# Fitting a minibinder to a charged site on a MarR regulator

The target, a DNA-binding transcriptional regulator of the MarR family, posed a problem of mixed chemistry. Its largely helical site interspersed arginines and lysine with glutamates, small hydroxyl groups and a few hydrophobic side chains. Covering such a surface displaces water, so buried polar groups need new partners while nonpolar ones need a close fit.

Target sequence: MTEPTAPPERPAPGEPHPDSARLADELTSVAGLLMRRLRTQSARSLLSPTQRSALSRLDREGPMTTAALARAEHVRPQSMRATLGYLHEQGLVARAPDPEDGRQSVVSVAERGRTVLAEVRAAKRTWLTHALDTQLSPEERALVAEAVTLLGKVVEG

Starting binder, 64 residues: PSKAFYREIESFVWDNDEHGLKNFVRDAYEAAGDENDEEVQIALFAYNLFFSDGEPVSLEELLA

All structures and binding outcomes here were predictions, and none was checked by experiment. Each step made one replacement in the binder and was compared with the reference, meaning the best design up to that point.

## 1. D17N

Computed binding went down with D17N. In the loop between the binder's first two helices, D17 had rested against target S53 and hydrogen-bonded to it. The variant could not be placed reliably on the target. Asparagine is similar in size but neutral, which suggested that negative charge mattered at this arginine-rich site.

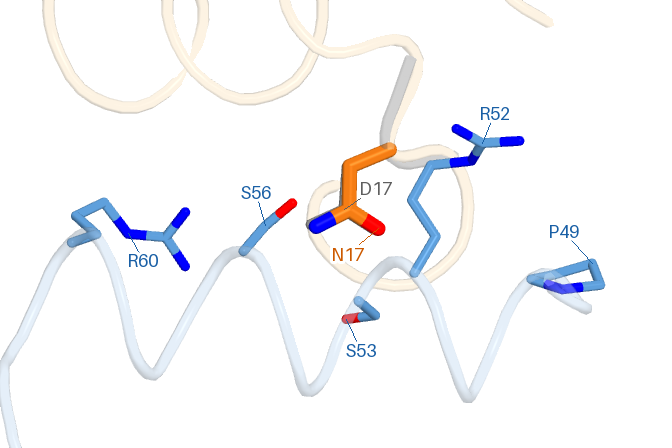
D17N laid onto the reference pose, with the old side chain gray, the new one orange, and target P49, R52, S53, S56 and R60 blue. Here and below, any dashes link polar atoms that lie close in one sampled model; the text counts only contacts that most of the models share.

## 2. G20A

G20A scored below the reference. The glycine, in binder helix 2, had made a backbone hydrogen bond to target S53. The variant's position was uncertain, but such a close approach may have left no room for a methyl group.

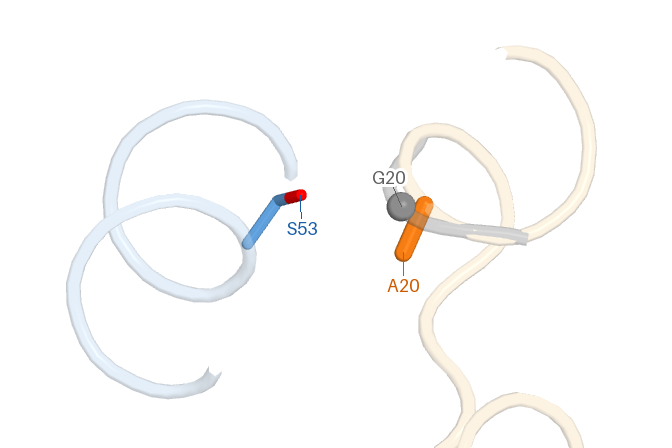
G20A beside target S53.

## 3. L49V

With L49V, in binder helix 3, computed binding fell. The leucine had only grazed target A31, G32, M35 and R36, and the valine gave no dependable model of the complex. Those faint contacts did not explain the loss, although valine's lower preference for helices may have contributed.

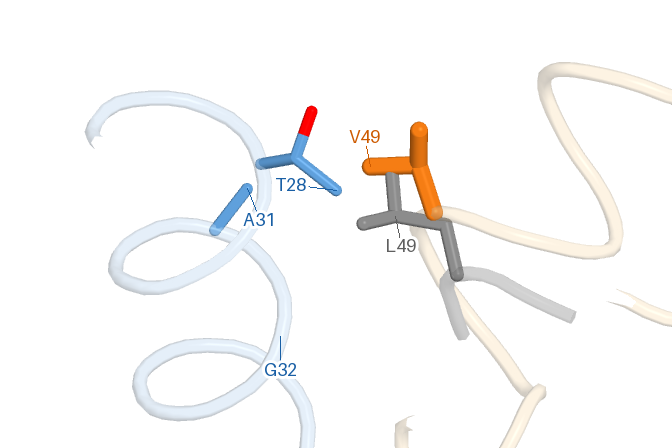
L49V with target T28, A31 and G32.

## 4. N16L

The loop replacement N16L lowered computed binding. N16 had hydrogen-bonded to target K124 and, through its own backbone, to target R52. No trustworthy pose emerged for leucine, whose side chain cannot hydrogen-bond and may also have suited the loop's shape less well.

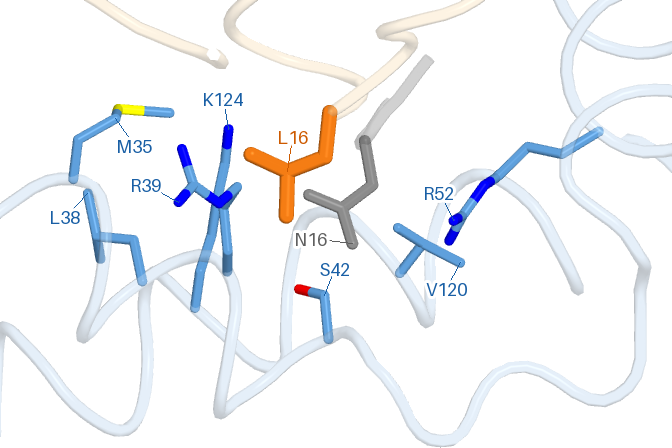
N16L among target residues including M35, R52 and K124.

## 5. D17E

D17E scored below the reference. Glutamate kept the charge but added a methylene group, and the model was too uncertain to show whether the bond to target S53 survived. Together with step 1, this suggested that the position needed both the charge and the short reach of aspartate.

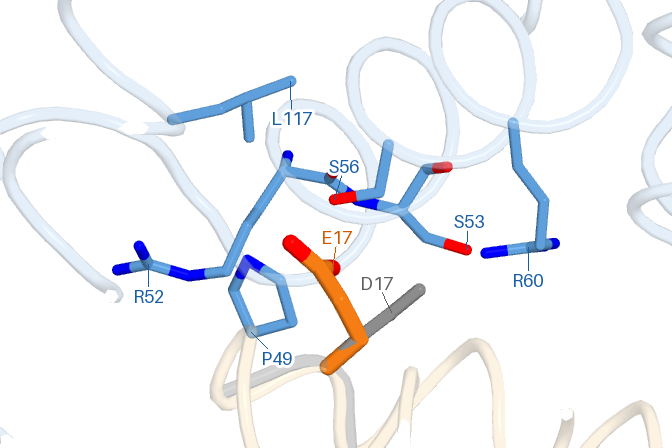
D17E laid onto the reference pose, near target R52, S53, S56 and R60.

## 6. F12L

Computed binding dropped with F12L. The phenylalanine, on binder helix 1, had lain against target R60, whereas the variant had no clear placement. An aromatic face can attract arginine's flat, positive end, an interaction that leucine probably could not replace.

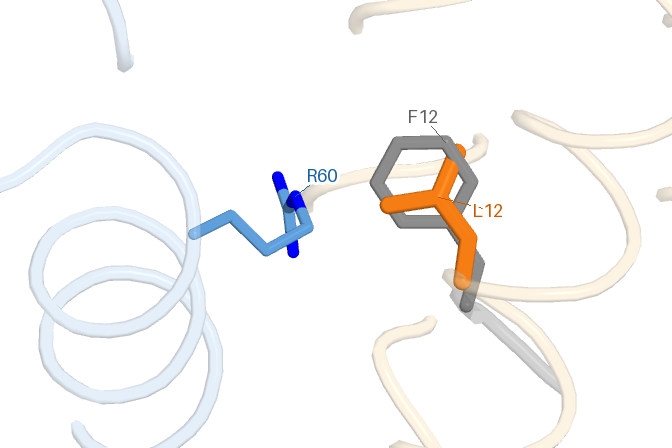
F12L next to target R60.

## 7. D15W

D15W sent computed binding down. From helix 1, D15 had touched and hydrogen-bonded to target S56 while forming a salt bridge with target R121. The new complex was poorly defined, so the lost charge pairing and tryptophan's bulk were both plausible causes.

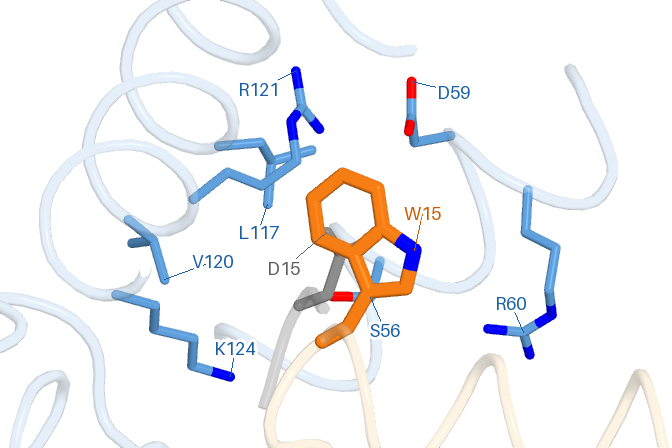
D15W amid target residues including S56, R60 and R121.

## 8. N23Y

N23Y scored about level with the reference and was not kept. In helix 2, N23 had hydrogen-bonded to the backbone of target E73 and leaned on target H74. Tyrosine retained only the H74 contact. Meanwhile binder H19 gained a bond to the E73 backbone, and binder R26 lost its packing against H74. These changes may have roughly cancelled.

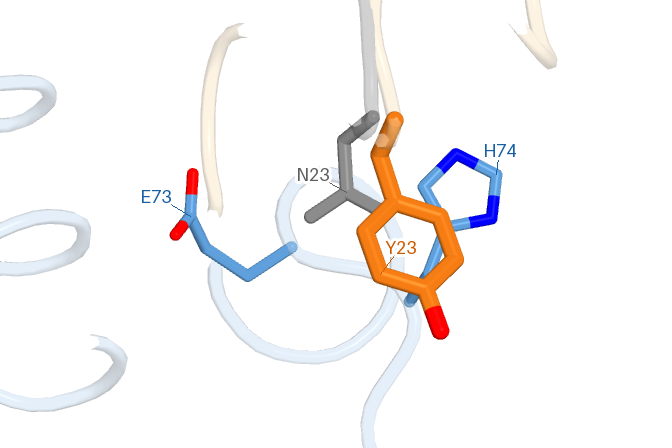
N23Y with target E73 and H74.

## 9. D53E

Computed binding held steady with D53E, and the reference stayed as it was. Either acid, in the loop after binder helix 3, formed a salt bridge with target R39, and binder N23 picked up packing against target E73. The flexible arginine could apparently accommodate extra length, in contrast to the surroundings of binder position 17.

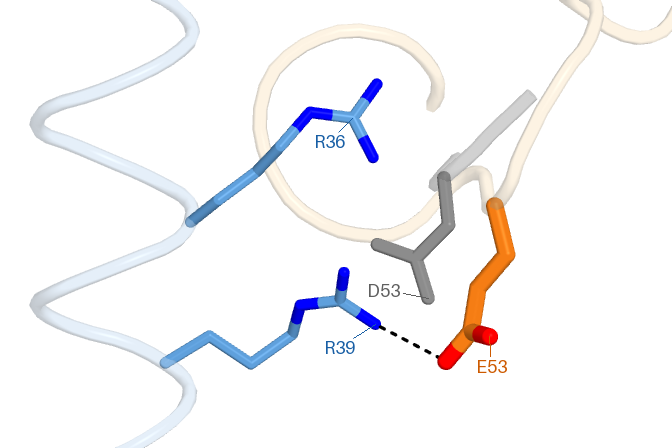
D53E near target R36 and R39.

## 10. W14L

W14L came in below the reference. The helix 1 tryptophan had covered target K124 and R125, while the leucine variant could not be positioned with confidence. Lysine and arginine have long hydrocarbon stems, which a broad ring probably covered better than leucine could.

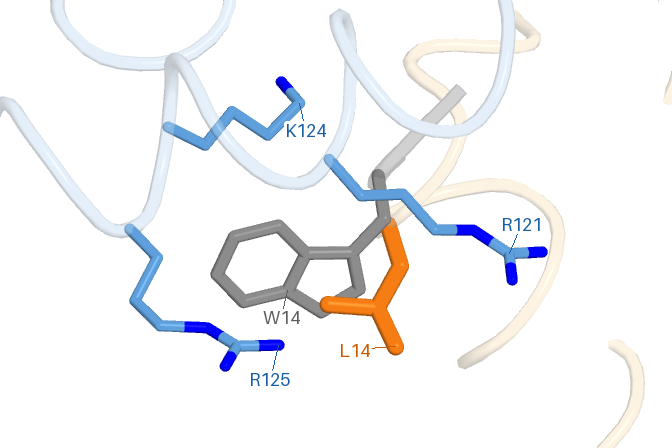
W14L alongside target R121, K124 and R125.

## 11. H19L

Computed binding went up with H19L, which became the reference. On helix 2, histidine had contacted target P49, T50 and S53. Leucine kept only T50 and S53, and binder G20 lost its backbone hydrogen bond to S53. The contacts alone therefore did not explain the gain. Possibly leucine was cheaper to remove from water than a polar histidine.

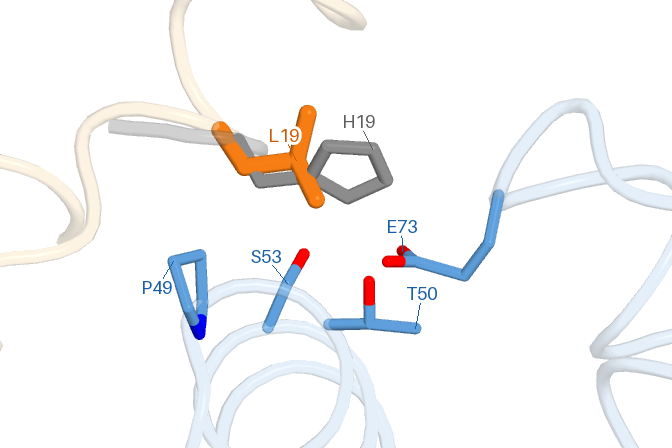
H19L with target P49, T50, S53 and E73.

## 12. F12D

F12D, made on the H19L design, scored far below that reference. It removed the ring that had rested on target R60 and left no credible pose. An acid might seem a natural partner for arginine, but the result suggested that broad packing mattered more here than opposite charge.

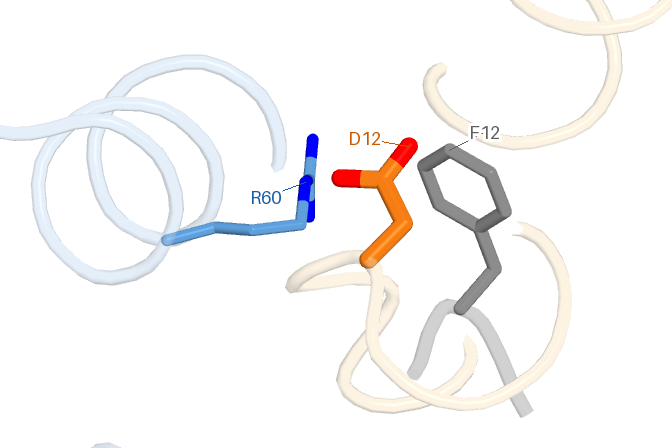
F12D laid onto the reference pose beside target R60.

## 13. F50M

F50M scored above the reference and was carried forward with H19L. In helix 3, F50 had pressed against target M35 and made a backbone hydrogen bond to target R39. Methionine kept the M35 contact without that bond, and neighbouring binder L49 now packed against M35 too. The flexible side chain may have let the helix settle more closely on this hydrophobic patch.

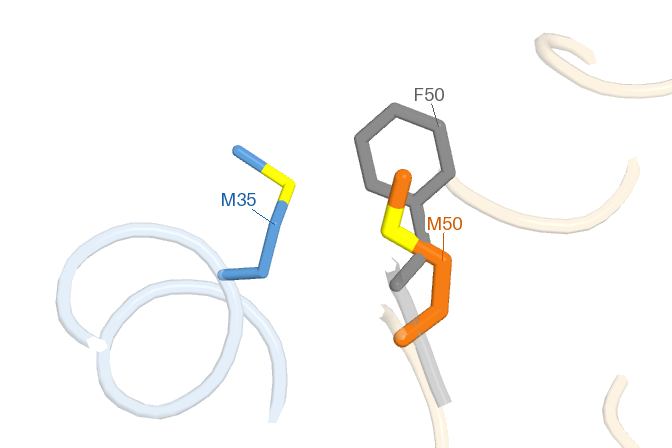
F50M beside target M35.

## 14. V13F

V13F raised computed binding and joined the reference. The helix 1 valine had scarcely reached target K124, whereas phenylalanine packed against target M35, L38 and K124. Binder M50 lost its own M35 contact in the process. The larger ring probably filled a nonpolar space that valine had left open.

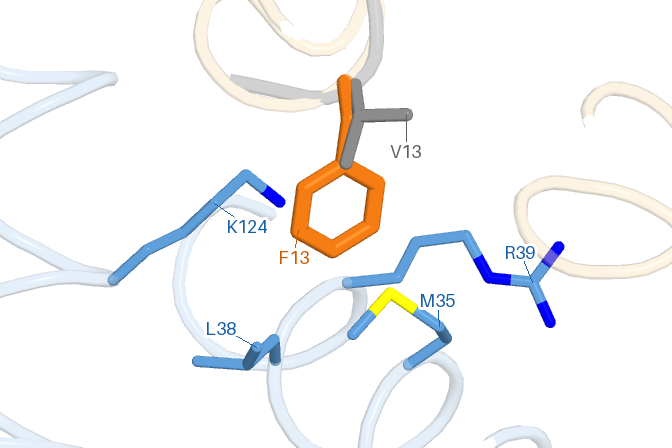
V13F among target M35, L38, R39 and K124.

## 15. N23H

N23H left computed binding essentially unchanged and was not adopted. Histidine preserved the hydrogen bond to the target's E73 backbone and the contact with H74, and added packing against E73. Elsewhere, binder D17 lost its hydrogen bond to target S53. As in step 8, position 23 seemed to tolerate a ring without benefiting from it.

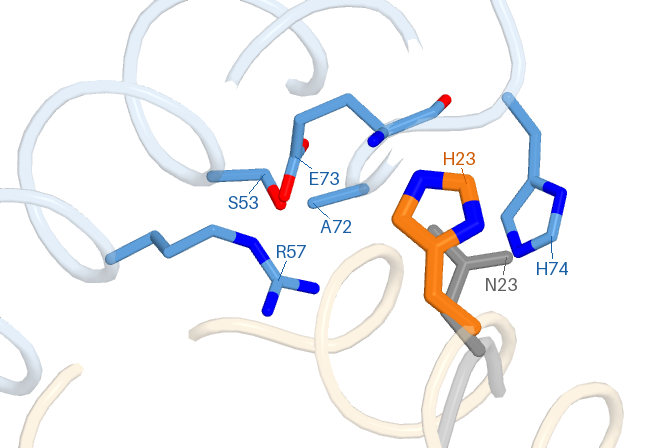
N23H with target S53, R57, A72, E73 and H74.

## 16. F12L

Repeated on the current reference, F12L scored below it. This time leucine was seen against target R60, as phenylalanine had been. Binder N16 also gained packing with target S42 and a hydrogen bond to target K124, and binder D17 formed a salt bridge with R60. These extra contacts did not account for the decline, which again pointed to a preference for an aromatic ring at position 12.

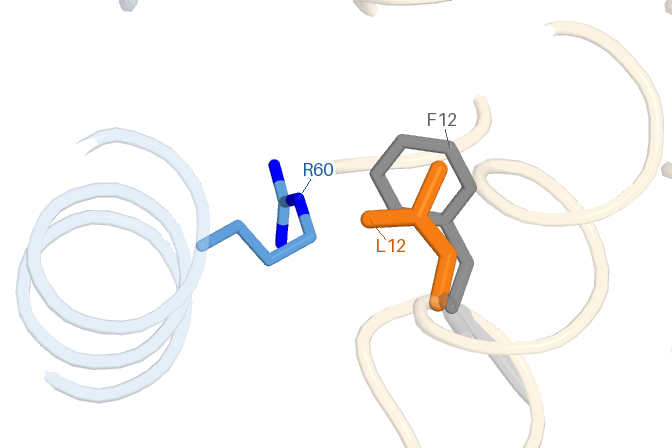
F12L shown with target R60.

## The best design and what this target wanted

The best design was H19L+F50M+V13F, whose computed binding stood far above that of the start, with a confidently predicted interface.

Final sequence: PSKAFYREIESFFWDNDELGLKNFVRDAYEAAGDENDEEVQIALFAYNLMFSDGEPVSLEELLA

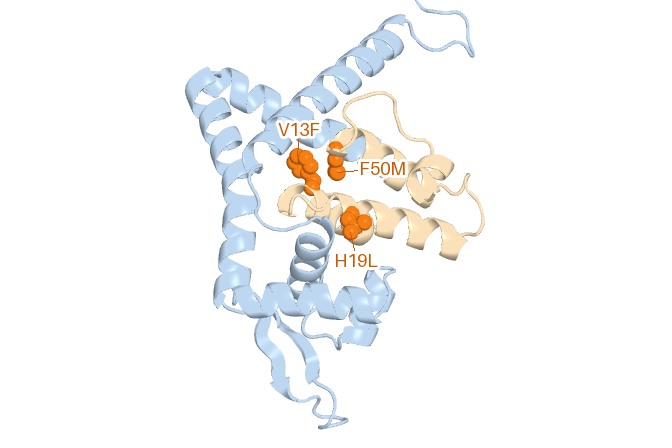
The whole final complex, with the target pale blue, the binder pale orange and the side chains that differ from the start as orange spheres.

The predictions favored three adjacent aromatic residues on binder helix 1: F12 against target R60, F13 against target M35, L38 and K124, and W14 across target K124 and R125. They also favored binder L19 against target T50 and S53, and binder L49 against target A31 and M35. Methionine was preferred to phenylalanine at binder position 50, although its direct contact disappeared once F13 arrived.

Around this packing, the favored design placed acids at polar sites, with binder D15 meeting target S56 and R121, and binder D17 meeting target S53. Target R39 accepted either acid at binder position 53 and was also held by binder F51. Binder N23, R26 and D27 gathered around target H74, and position 23 tolerated tyrosine or histidine. Binder R26, D27 and F51 were never varied, so their importance remained untested.

In the binder, the predictions argued against leucine at positions 12, 14 or 16, alanine for G20, valine for L49, tryptophan for D15, and even conservative changes to D17. Above all, they disfavored trading the ring at position 12 for an acid, despite the positive charge it faced.